The target was a DUF4258 domain-containing protein, and the binder was an antibody Fv made of a heavy and a light chain.

Target sequence: MSGKDHVWLDDIIEAIQGGGVRITDHAYEEANADRLKFDEIYFSALLGEVIEEYQDDSPYPSVLIFGQTFGGDPIHSVWAYNETNRWAVLITVYRPDPNLWIGCKVRKR

Starting antibody, each chain numbered sequentially from its own first residue: VH: QVQLVQSGAEVKKPGASVKVSCKASGYNFSIHEIHWVRQAPGQGLEWMGYINPYDGGTEYNQKFKDRVTMTRDTSTSTVYMELSSLRSEDTAVYYCARERKGEYSIDYWGQGTLVTVSS VL: DVVMTQSPLSLPVTLGQPASISCRSSQSLLTSNGNNSLHWFQQRPGQSPRRLIYKGSNRSSGVPDRFSGSGSGTDFTLKISRVEAEDVGVYYCSQRYETPITFGGGTKVEIK

Here is the predicted structure of the unmutated complex.
Amino acid sequence: MSGKDHVWLDDIIEAIQGGGVRITDHAYEEANADRLKFDEIYFSALLGEVIEEYQDDSPYPSVLIFGQTFGGDPIHSVWAYNETNRWAVLITVYRPDPNLWIGCKVRKR
Amino acid sequence: QVQLVQSGAEVKKPGASVKVSCKASGYNFSIHEIHWVRQAPGQGLEWMGYINPYDGGTEYNQKFKDRVTMTRDTSTSTVYMELSSLRSEDTAVYYCARERKGEYSIDYWGQGTLVTVSS
Amino acid sequence: DVVMTQSPLSLPVTLGQPASISCRSSQSLLTSNGNNSLHWFQQRPGQSPRRLIYKGSNRSSGVPDRFSGSGSGTDFTLKISRVEAEDVGVYYCSQRYETPITFGGGTKVEIK
Repeated sequence: MSGKDHVWLDDIIEAIQGGGVRITDHAYEEANADRLKFDEIYFSALLGEVIEEYQDDSPYPSVLIFGQTFGGDPIHSVWAYNETNRWAVLITVYRPDPNLWIGCKVRKR
Repeated sequence: QVQLVQSGAEVKKPGASVKVSCKASGYNFSIHEIHWVRQAPGQGLEWMGYINPYDGGTEYNQKFKDRVTMTRDTSTSTVYMELSSLRSEDTAVYYCARERKGEYSIDYWGQGTLVTVSS
Repeated sequence: DVVMTQSPLSLPVTLGQPASISCRSSQSLLTSNGNNSLHWFQQRPGQSPRRLIYKGSNRSSGVPDRFSGSGSGTDFTLKISRVEAEDVGVYYCSQRYETPITFGGGTKVEIK
């Protein structure tokens, strides 16, 4: 394996498209709490934009992706990437709170 | 399993400062915000502020803004809260607490650190 | 600041009987994303708080199903369907709709 230092959206997209996805128990619970279906979560990530990067985290670096439901509603999802098995891991997913985010992309201060 | 382990109890004199540490483990440190909440003896809960470990950004309760500083060290997964110009009414148990991203709710609390301010 | 008002302040209960705690906010906690920014915590004697319910009605992992949350907007309720001895403690509601984060004054549940 060559020594790339970053997790790129392309790696996560490729893993999702290839079916190499693990959904954490917490992400499953959060999807239910926010009334999100997994096909919309995948759709939002596949067409999404990375808005924050958590590259120093263990066990794996992760990214926050901004995307949308089929109906255009904003979704935030946090994905890790396991380079060893080339799987994407859904860490968390939610509908962003407009009181805490500007345009669903920038944290309010 | 998520753990927030805080530094031990402290006794301080009025006018001094205290710095409490909170070491996080069992989760991705940068994803979730850390809040500080205190509880005076026999009293309810009072929010002091939070720090975003991703960028070090903070927001403080206006009551404490001139006396409180929150910092983080990503290499050790540790956050710190420093409260200066201590008064006897600052005697309390100080909790660090994680807010799980997307839930917008504190989900795990540290064990608490008793800070006693007495002359 | 959002004011959180709990009632009752003290709630003596008989083991095995239901308990109900009310929380009222000074403004609606319902956001445009459809979530209520209202959460419930339990503090057993001598312990740190622990979360029971988030976003009005979602039970946290590991919390017994005898605990339930309901309500929306400004009026919320925490129910314990059958009180057990381990449920003794102080219960707090909290809002995260805006900063400063504010808590209710607490409801002390004790066995009579």

The structures and outcomes described here are all computed, a prediction model's reading of the interface and not the result of any experiment.

Variant 1: light N58M

The first variant carried one mutation in CDR-L2, N to M at position 58 of the light chain. It was expected to reduce affinity, so the parent sequence stayed as it was. Light N58 had rested against A33 on a helix of the target, and M58 was modelled in the same place. Elsewhere, the backbone of heavy F29 gained a hydrogen bond to target D57, while heavy K101 lost its contact with target L64. The local contact hardly changed, so it does not explain the loss. One possible reason is that M gave up the polar amide of N without gaining any new hydrophobic partner.

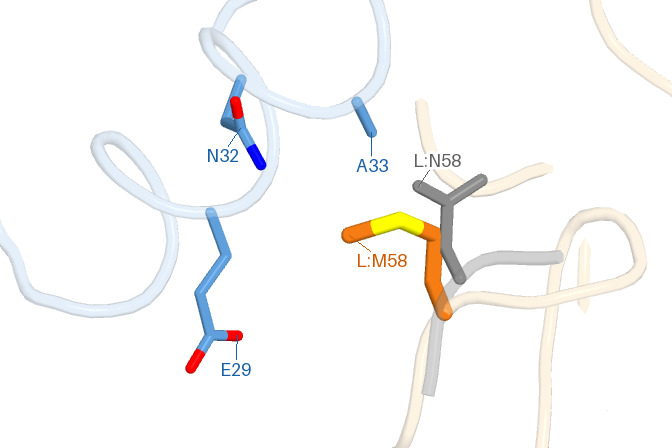
Light N58M with target residues E29, N32 and A33; the old side chain is gray, the new one orange and the target blue. Each close-up shows one of several predicted models, with close polar atoms joined by dashes; only those that persist from model to model count as bonds in the text.

Variant 2: light Y54S

Next came Y to S at position 54 of the light chain, a framework residue beside CDR-L2. The variant was inferior to the parent sequence by the score and was not kept. Light Y54 had packed on target A33, close to where light N58 sat. S54 made no lasting contact with the target, and light N58 lost its own contact with A33 as well. Heavy K101 again came away from target L64. The likely reason is size: S is too small to replace the surface that the aromatic ring of Y had laid against the helix.

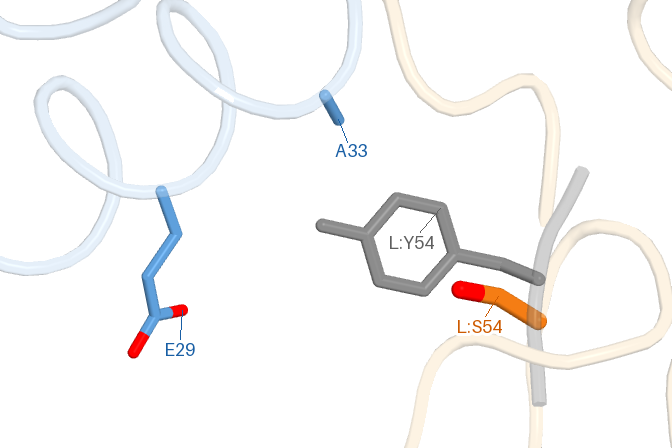
Light Y54S with target residues E29 and A33.

Variant 3: light N35E and Y97I

Two light-chain mutations were made together, N to E at position 35 in CDR-L1 and Y to I at position 97 in CDR-L3. The pair brought a large predicted loss, and the parent sequence was retained. Light N35 had hydrogen-bonded to target D34 and R35. E35 kept neither bond and instead set a negative charge near the negative D34, which probably caused repulsion. Light Y97 had packed on target N99, whereas I97 touched nothing steadily. The backbone of light N33 also lost its hydrogen bond to R35, and heavy K101 lost both its contact with L64 and its backbone hydrogen bond to T92. The variant does not show how much each mutation contributed.

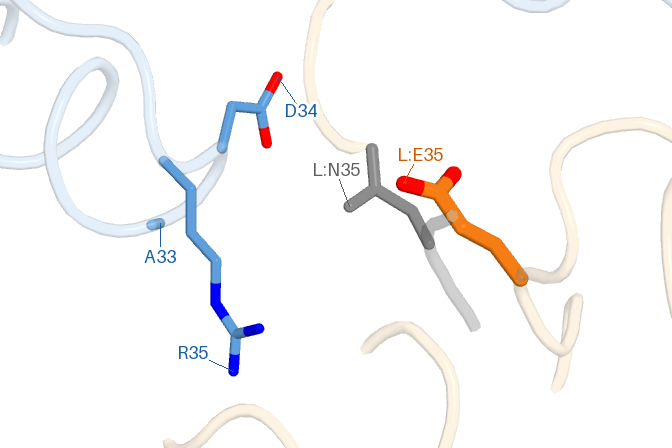
Light N35E with target residues A33, D34 and R35.

Variant 4: heavy N28I

This variant changed N to I at position 28 of the heavy chain, in CDR-H1. It was predicted to bind more weakly than the parent sequence, which was therefore kept. Heavy N28 had packed on target D57, an acidic loop residue, and I28 still did. The only other recorded difference was the loss of contact between heavy K101 and target L64. The contacts alone say little about the result. A tentative reason is polarity, since the greasy side chain of I had nothing to offer a charged aspartate.

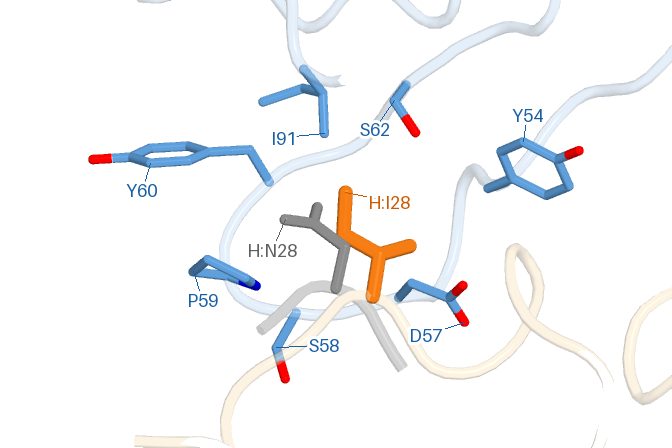
Heavy N28I with target residues Y54, D57, S58, P59, Y60, S62 and I91.

Variant 5: light S32F

In CDR-L1, S was changed to F at position 32 of the light chain. The variant underperformed the parent sequence in silico by a wide margin and was set aside. Light S32 had made only marginal contact with target P98, while F32 packed on R95, D97 and P98. Heavy N28, F29 and R100 also picked up hydrogen bonds to the target. Against these gains, the side chain of light N33 lost its hydrogen bond to the backbone of R95, heavy Y104 lost its packing on Y94, and heavy K101 its contact with L64. The bulk of F may have disturbed neighbors that had already been well placed, so that more contact at one position did not mean a better interface.

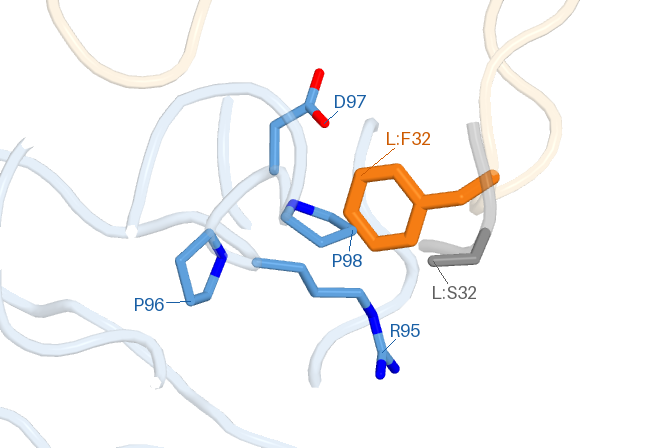
Light S32F with target residues R95, P96, D97 and P98.

Variant 6: heavy G102S

The sixth variant replaced G with S at position 102 of the heavy chain, in CDR-H3. A large loss of affinity was predicted, and the parent sequence was unchanged. Heavy G102 had lain near target Y94 with very little contact. S102 could not be placed with confidence, so its contacts cannot account for the result. G has no side chain, and a plausible inference is that this part of the loop had no room for even a small one.

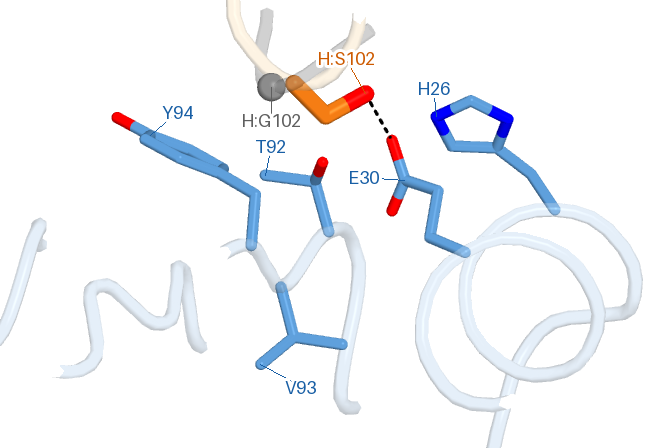
Heavy G102S with target residues H26, E30, T92, V93 and Y94.

Variant 7: heavy E33D and K101L

Two heavy-chain mutations were combined, E to D at position 33 in CDR-H1 and K to L at position 101 in CDR-H3. The variant was superior by the score and became the new parent sequence. D33 preserved the salt bridge that E33 had made with target R107. K101 had packed on L64, V78 and Y94 and hydrogen-bonded to T92 through its backbone, but its positive charge lay close to that of R107. L101 kept only the packing on Y94. The backbone of heavy F29 gained a hydrogen bond to D57. Fewer contacts therefore came with a better prediction, perhaps because the clash of like charges was gone. The two mutations were not tested apart.

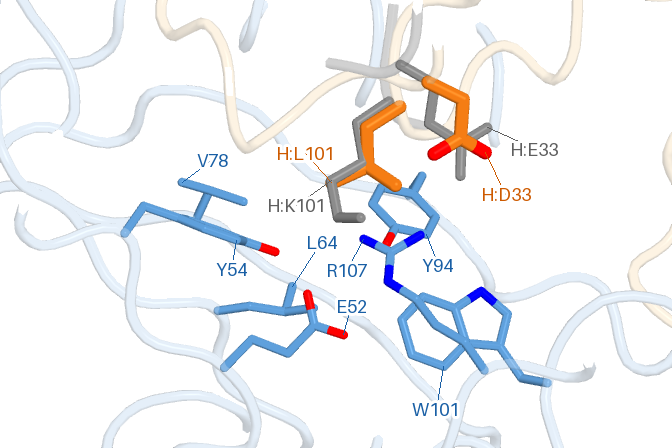
Heavy K101L and E33D with target residues E52, Y54, L64, V78, Y94, W101 and R107.

Variant 8: heavy R100Y

On the new parent sequence, R was changed to Y at position 100 of the heavy chain, in CDR-H3. The mutation was expected to enhance affinity, and it was carried forward. Heavy R100 had packed on and hydrogen-bonded to target H26 and had formed a salt bridge with E30. Y100 gave up the salt bridge but packed on both H26 and T92. Light Y54, meanwhile, gained a hydrogen bond to E30, so that acid was not left without a partner. The aromatic ring of Y probably suited the ring of H26 better than the flexible, charged chain of R did.

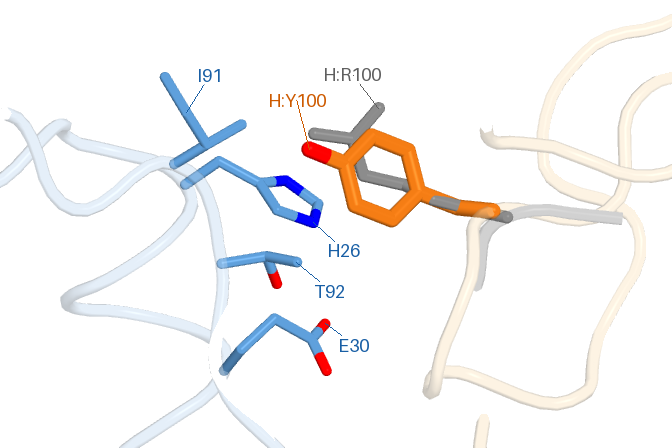
Heavy R100Y with target residues H26, E30, I91 and T92.

Variant 9: heavy N28G and I31R

Both mutations fell in CDR-H1 of the heavy chain: N to G at position 28 and I to R at position 31. Together they gave a predicted gain, and the variant became the parent sequence. Heavy N28 had packed on target D57 and hydrogen-bonded to the backbone of Y60, whereas G28 only grazed D56 and D57. I31 had packed on Y54. R31 kept that contact, added packing on D57 and V78, and formed a salt bridge with D57. Heavy S30 moved its hydrogen bonds from D57 to D56, and heavy L101 came to rest on Y54. The opposite charges of R31 and D57 offer the simplest explanation, though the share owed to G28 was not separated.

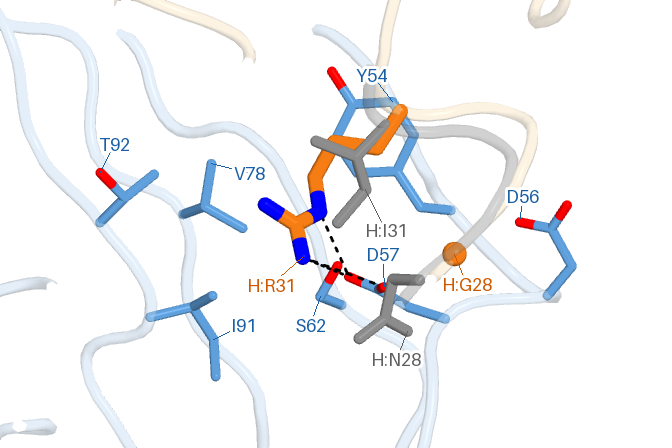
Heavy I31R and N28G with target residues Y54, D56, D57, S62, V78, I91 and T92.

Variant 10: heavy G28T and R31I

The same two positions were changed again, G to T at 28 and R to I at 31, which restored the starting residue at 31. The variant was inferior to the parent sequence and was not adopted. T28 packed on target D57 more firmly than G28 had. I31 held on to Y54 but lost D57, V78 and the salt bridge. Heavy S30 moved its hydrogen bonds back from D56 to D57, and heavy L101 lost its contact with Y54. The missing charge pair with D57 is the likeliest reason, although T28 may have contributed.

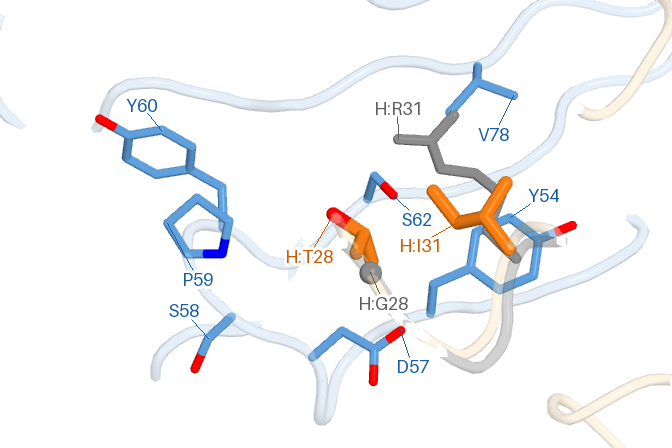
Heavy R31I and G28T with target residues Y54, D57, S58, P59, Y60, S62 and V78.

Variant 11: heavy Y100V and light T31L

This variant joined Y to V at position 100 of the heavy chain, in CDR-H3, with T to L at position 31 of the light chain, in CDR-L1. It was predicted to bind more weakly, and the parent sequence stood. Heavy Y100 had packed on target H26 and T92 and hydrogen-bonded to H26, while V100 scarcely reached H26. On the light chain, L31 packed on D97, which T31 had only approached, and the backbone of Y97 gained a hydrogen bond to N99. V has neither the ring nor the hydroxyl of Y, which may explain the loss, but the effect of L31 was not isolated.

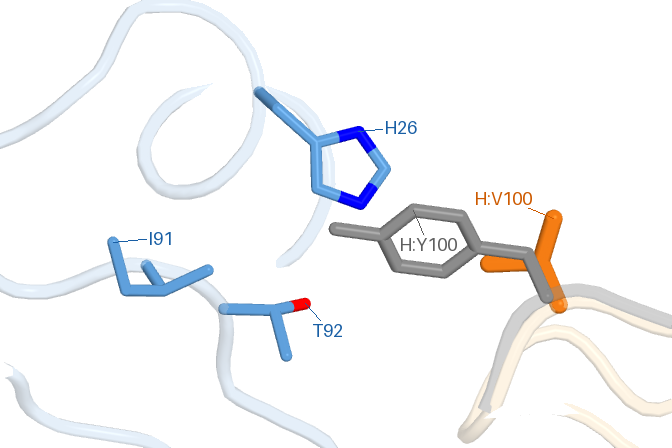
Heavy Y100V with target residues H26, I91 and T92.

Variant 12: heavy L101R and G102A

Neighboring CDR-H3 residues of the heavy chain were mutated together, L to R at position 101 and G to A at position 102. The variant was far inferior by the score, and the parent sequence was kept. L101 had packed on target Y54 and Y94. R101 formed a salt bridge with E52, hydrogen-bonded to Y54 and packed on Y94 and W101, yet it also brought a positive charge close to R107. A102 packed on E30, T92 and Y94. Contacts were lost between heavy R31 and V78, heavy N52 and R107, and light Y54 and E30. Repulsion from R107 may have been part of the problem, but the variant cannot divide the blame between the two mutations.

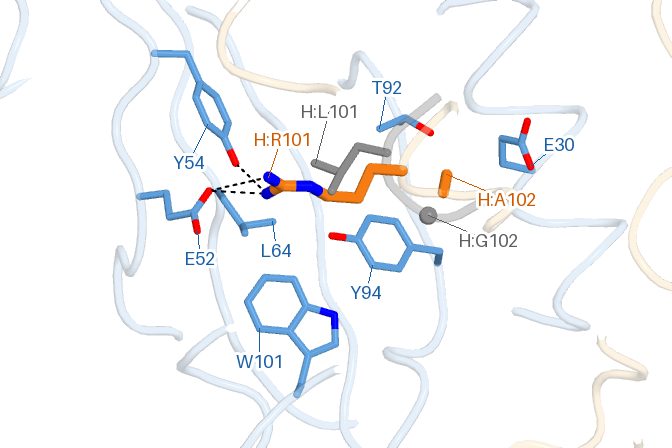
Heavy L101R and G102A with target residues E30, E52, Y54, L64, T92, Y94 and W101.

Variant 13: heavy D55Q and light G34Q

Here D became Q at position 55 of the heavy chain, in CDR-H2, and G became Q at position 34 of the light chain, in CDR-L1. Predicted affinity was essentially unchanged, and the parent sequence was retained. Heavy D55 had formed a salt bridge with target R109. Q55 instead packed on R107 and hydrogen-bonded to the backbone of R109, while heavy Y50, N52 and E59 also made new contacts with R109. The backbone of light Q34 hydrogen-bonded to R35, and heavy L101 lost its contact with Y54. The new polar contacts may have made up for the lost charge pair.

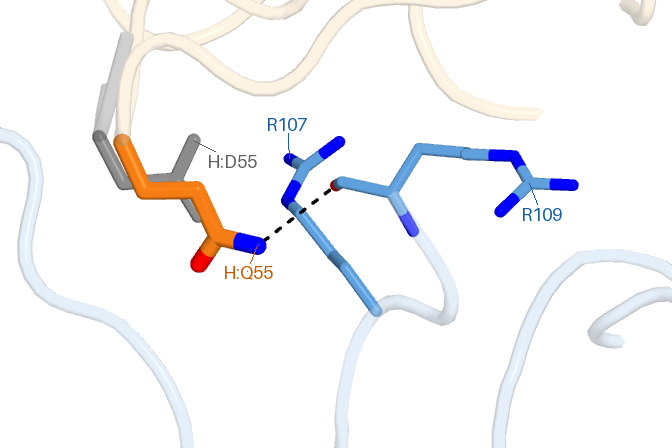
Heavy D55Q with target residues R107 and R109.

Variant 14: heavy N52D

A single mutation in CDR-H2 changed N to D at position 52 of the heavy chain. The variant performed on a par with the parent sequence in silico and did not replace it. Heavy N52 had packed on target R107. D52 formed salt bridges with both R107 and R109 and packed on R109. Such opposite charges would normally be expected to help. Heavy D33 and D55 already paired with these arginines, however, so a further acid may have added little.

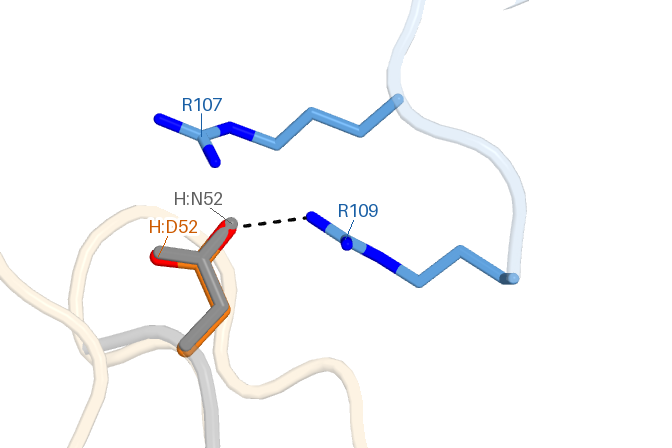
Heavy N52D with target residues R107 and R109.

Variant 15: heavy E103D

In CDR-H3, E was shortened to D at position 103 of the heavy chain. No meaningful change in affinity was predicted, and the parent sequence remained in place. Heavy E103 had packed on target E30 despite their matching negative charges. D103 lost the packing but stayed close enough for the like charges to face each other, and heavy Y100 lost its hydrogen bond to H26. Because the mutation shortened the side chain without removing its charge, the unfavorable pairing probably persisted.

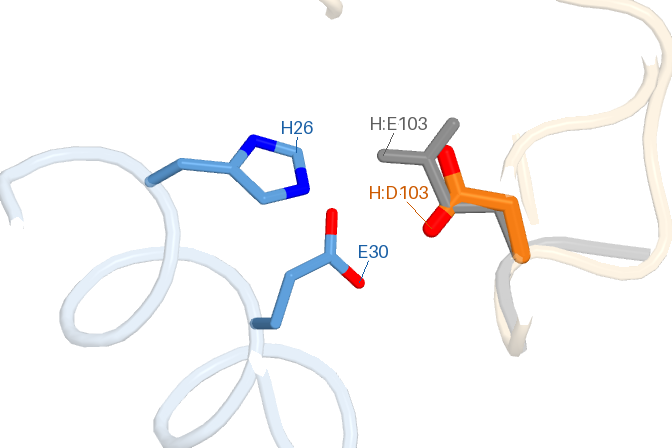
Heavy E103D with target residues H26 and E30.

Variant 16: heavy G28Q and light G34S

The last variant paired G to Q at position 28 of the heavy chain, in CDR-H1, with G to S at position 34 of the light chain, in CDR-L1. It underperformed the parent sequence in silico and was not carried forward. Heavy G28 had only grazed target D56 and D57, whereas Q28 packed on D57 and hydrogen-bonded to the backbone of S58. Light S34 stayed at the edge of R35, much as G34 had. Heavy L101 lost its contact with Y54, but the same loss in variant 13 had come with no predicted change. The contacts therefore do not explain this result, and the mutations were not separated.

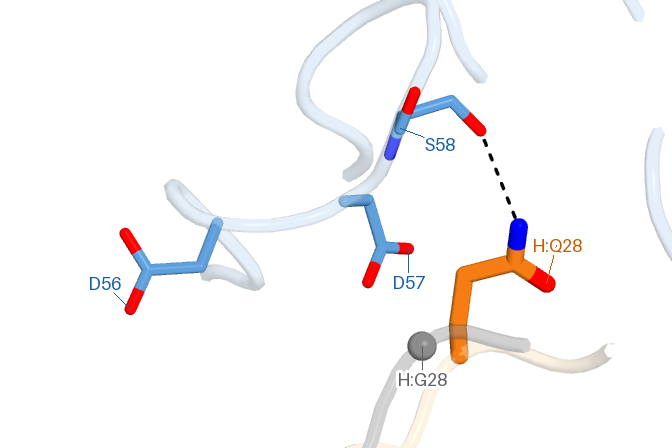
Heavy G28Q with target residues D56, D57 and S58.

Final sequence

The best design was the parent sequence as it stood after variant 9. It differed from the starting antibody only in the heavy chain, by N28G, I31R, E33D, R100Y and K101L, and was predicted to bind far more tightly.

Final antibody: VH: QVQLVQSGAEVKKPGASVKVSCKASGYGFSRHDIHWVRQAPGQGLEWMGYINPYDGGTEYNQKFKDRVTMTRDTSTSTVYMELSSLRSEDTAVYYCAREYLGEYSIDYWGQGTLVTVSS VL: DVVMTQSPLSLPVTLGQPASISCRSSQSLLTSNGNNSLHWFQQRPGQSPRRLIYKGSNRSSGVPDRFSGSGSGTDFTLKISRVEAEDVGVYYCSQRYETPITFGGGTKVEIK

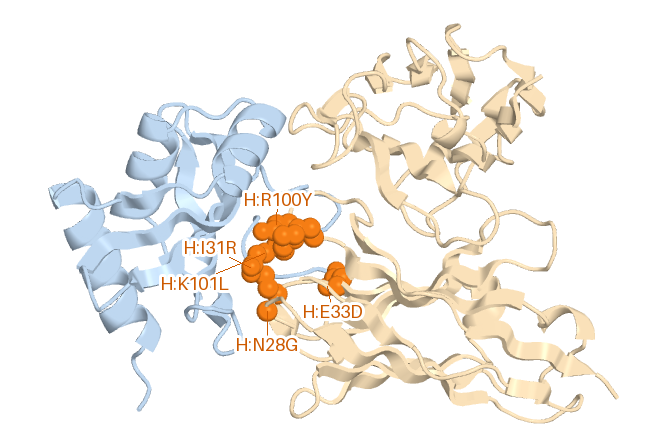
The whole final complex, with the target in pale blue, the binder in pale orange and the side chains that differ from the start shown as orange spheres.

What the predictions favored

The target presented acidic and basic patches with aromatic and small residues between them, and the predictions favored matching each in kind. At heavy 31, a positive side chain suited D57: R was favored over I in both comparisons, though position 28 changed each time. G at heavy 28 did best alongside R31, but was never tested alone. Near R107 and R109, acids at heavy 33 and 55 formed salt bridges. D at 33 arrived together with K101L, and the neutral Q at 55 was tolerated in combination with a light-chain change, so neither acid was shown to be essential. Another acid at heavy 52 brought no predicted benefit.

In CDR-H3, Y at heavy 100 was favored over R against H26 and T92, and V did worse in a paired variant. An uncharged L at heavy 101 suited Y94, while K and R both placed a positive charge near R107, although neither comparison isolated this position. G at heavy 102 was best left alone: S was strongly disfavored by itself, and A did badly alongside L101R. At heavy 103, E and D were equivalent, both facing the like charge of E30.

On the light chain, the predictions favored the aromatic Y at 54, the polar N at 58 and the small S at 32. N at 35 paired with D34 and R35, and an acid there was best avoided, with the caution that E35 was tried only together with Y97I. Heavy Y54 and Y104 and light N33 and K55 also held contacts in the final model but were never varied, so their importance remains an assumption.

The broader lesson was that additional contacts did not guarantee a better prediction. Bulky or like-charged side chains sometimes gained contacts and still fared much worse, so charge and fit with neighboring residues deserved as much attention as contact itself.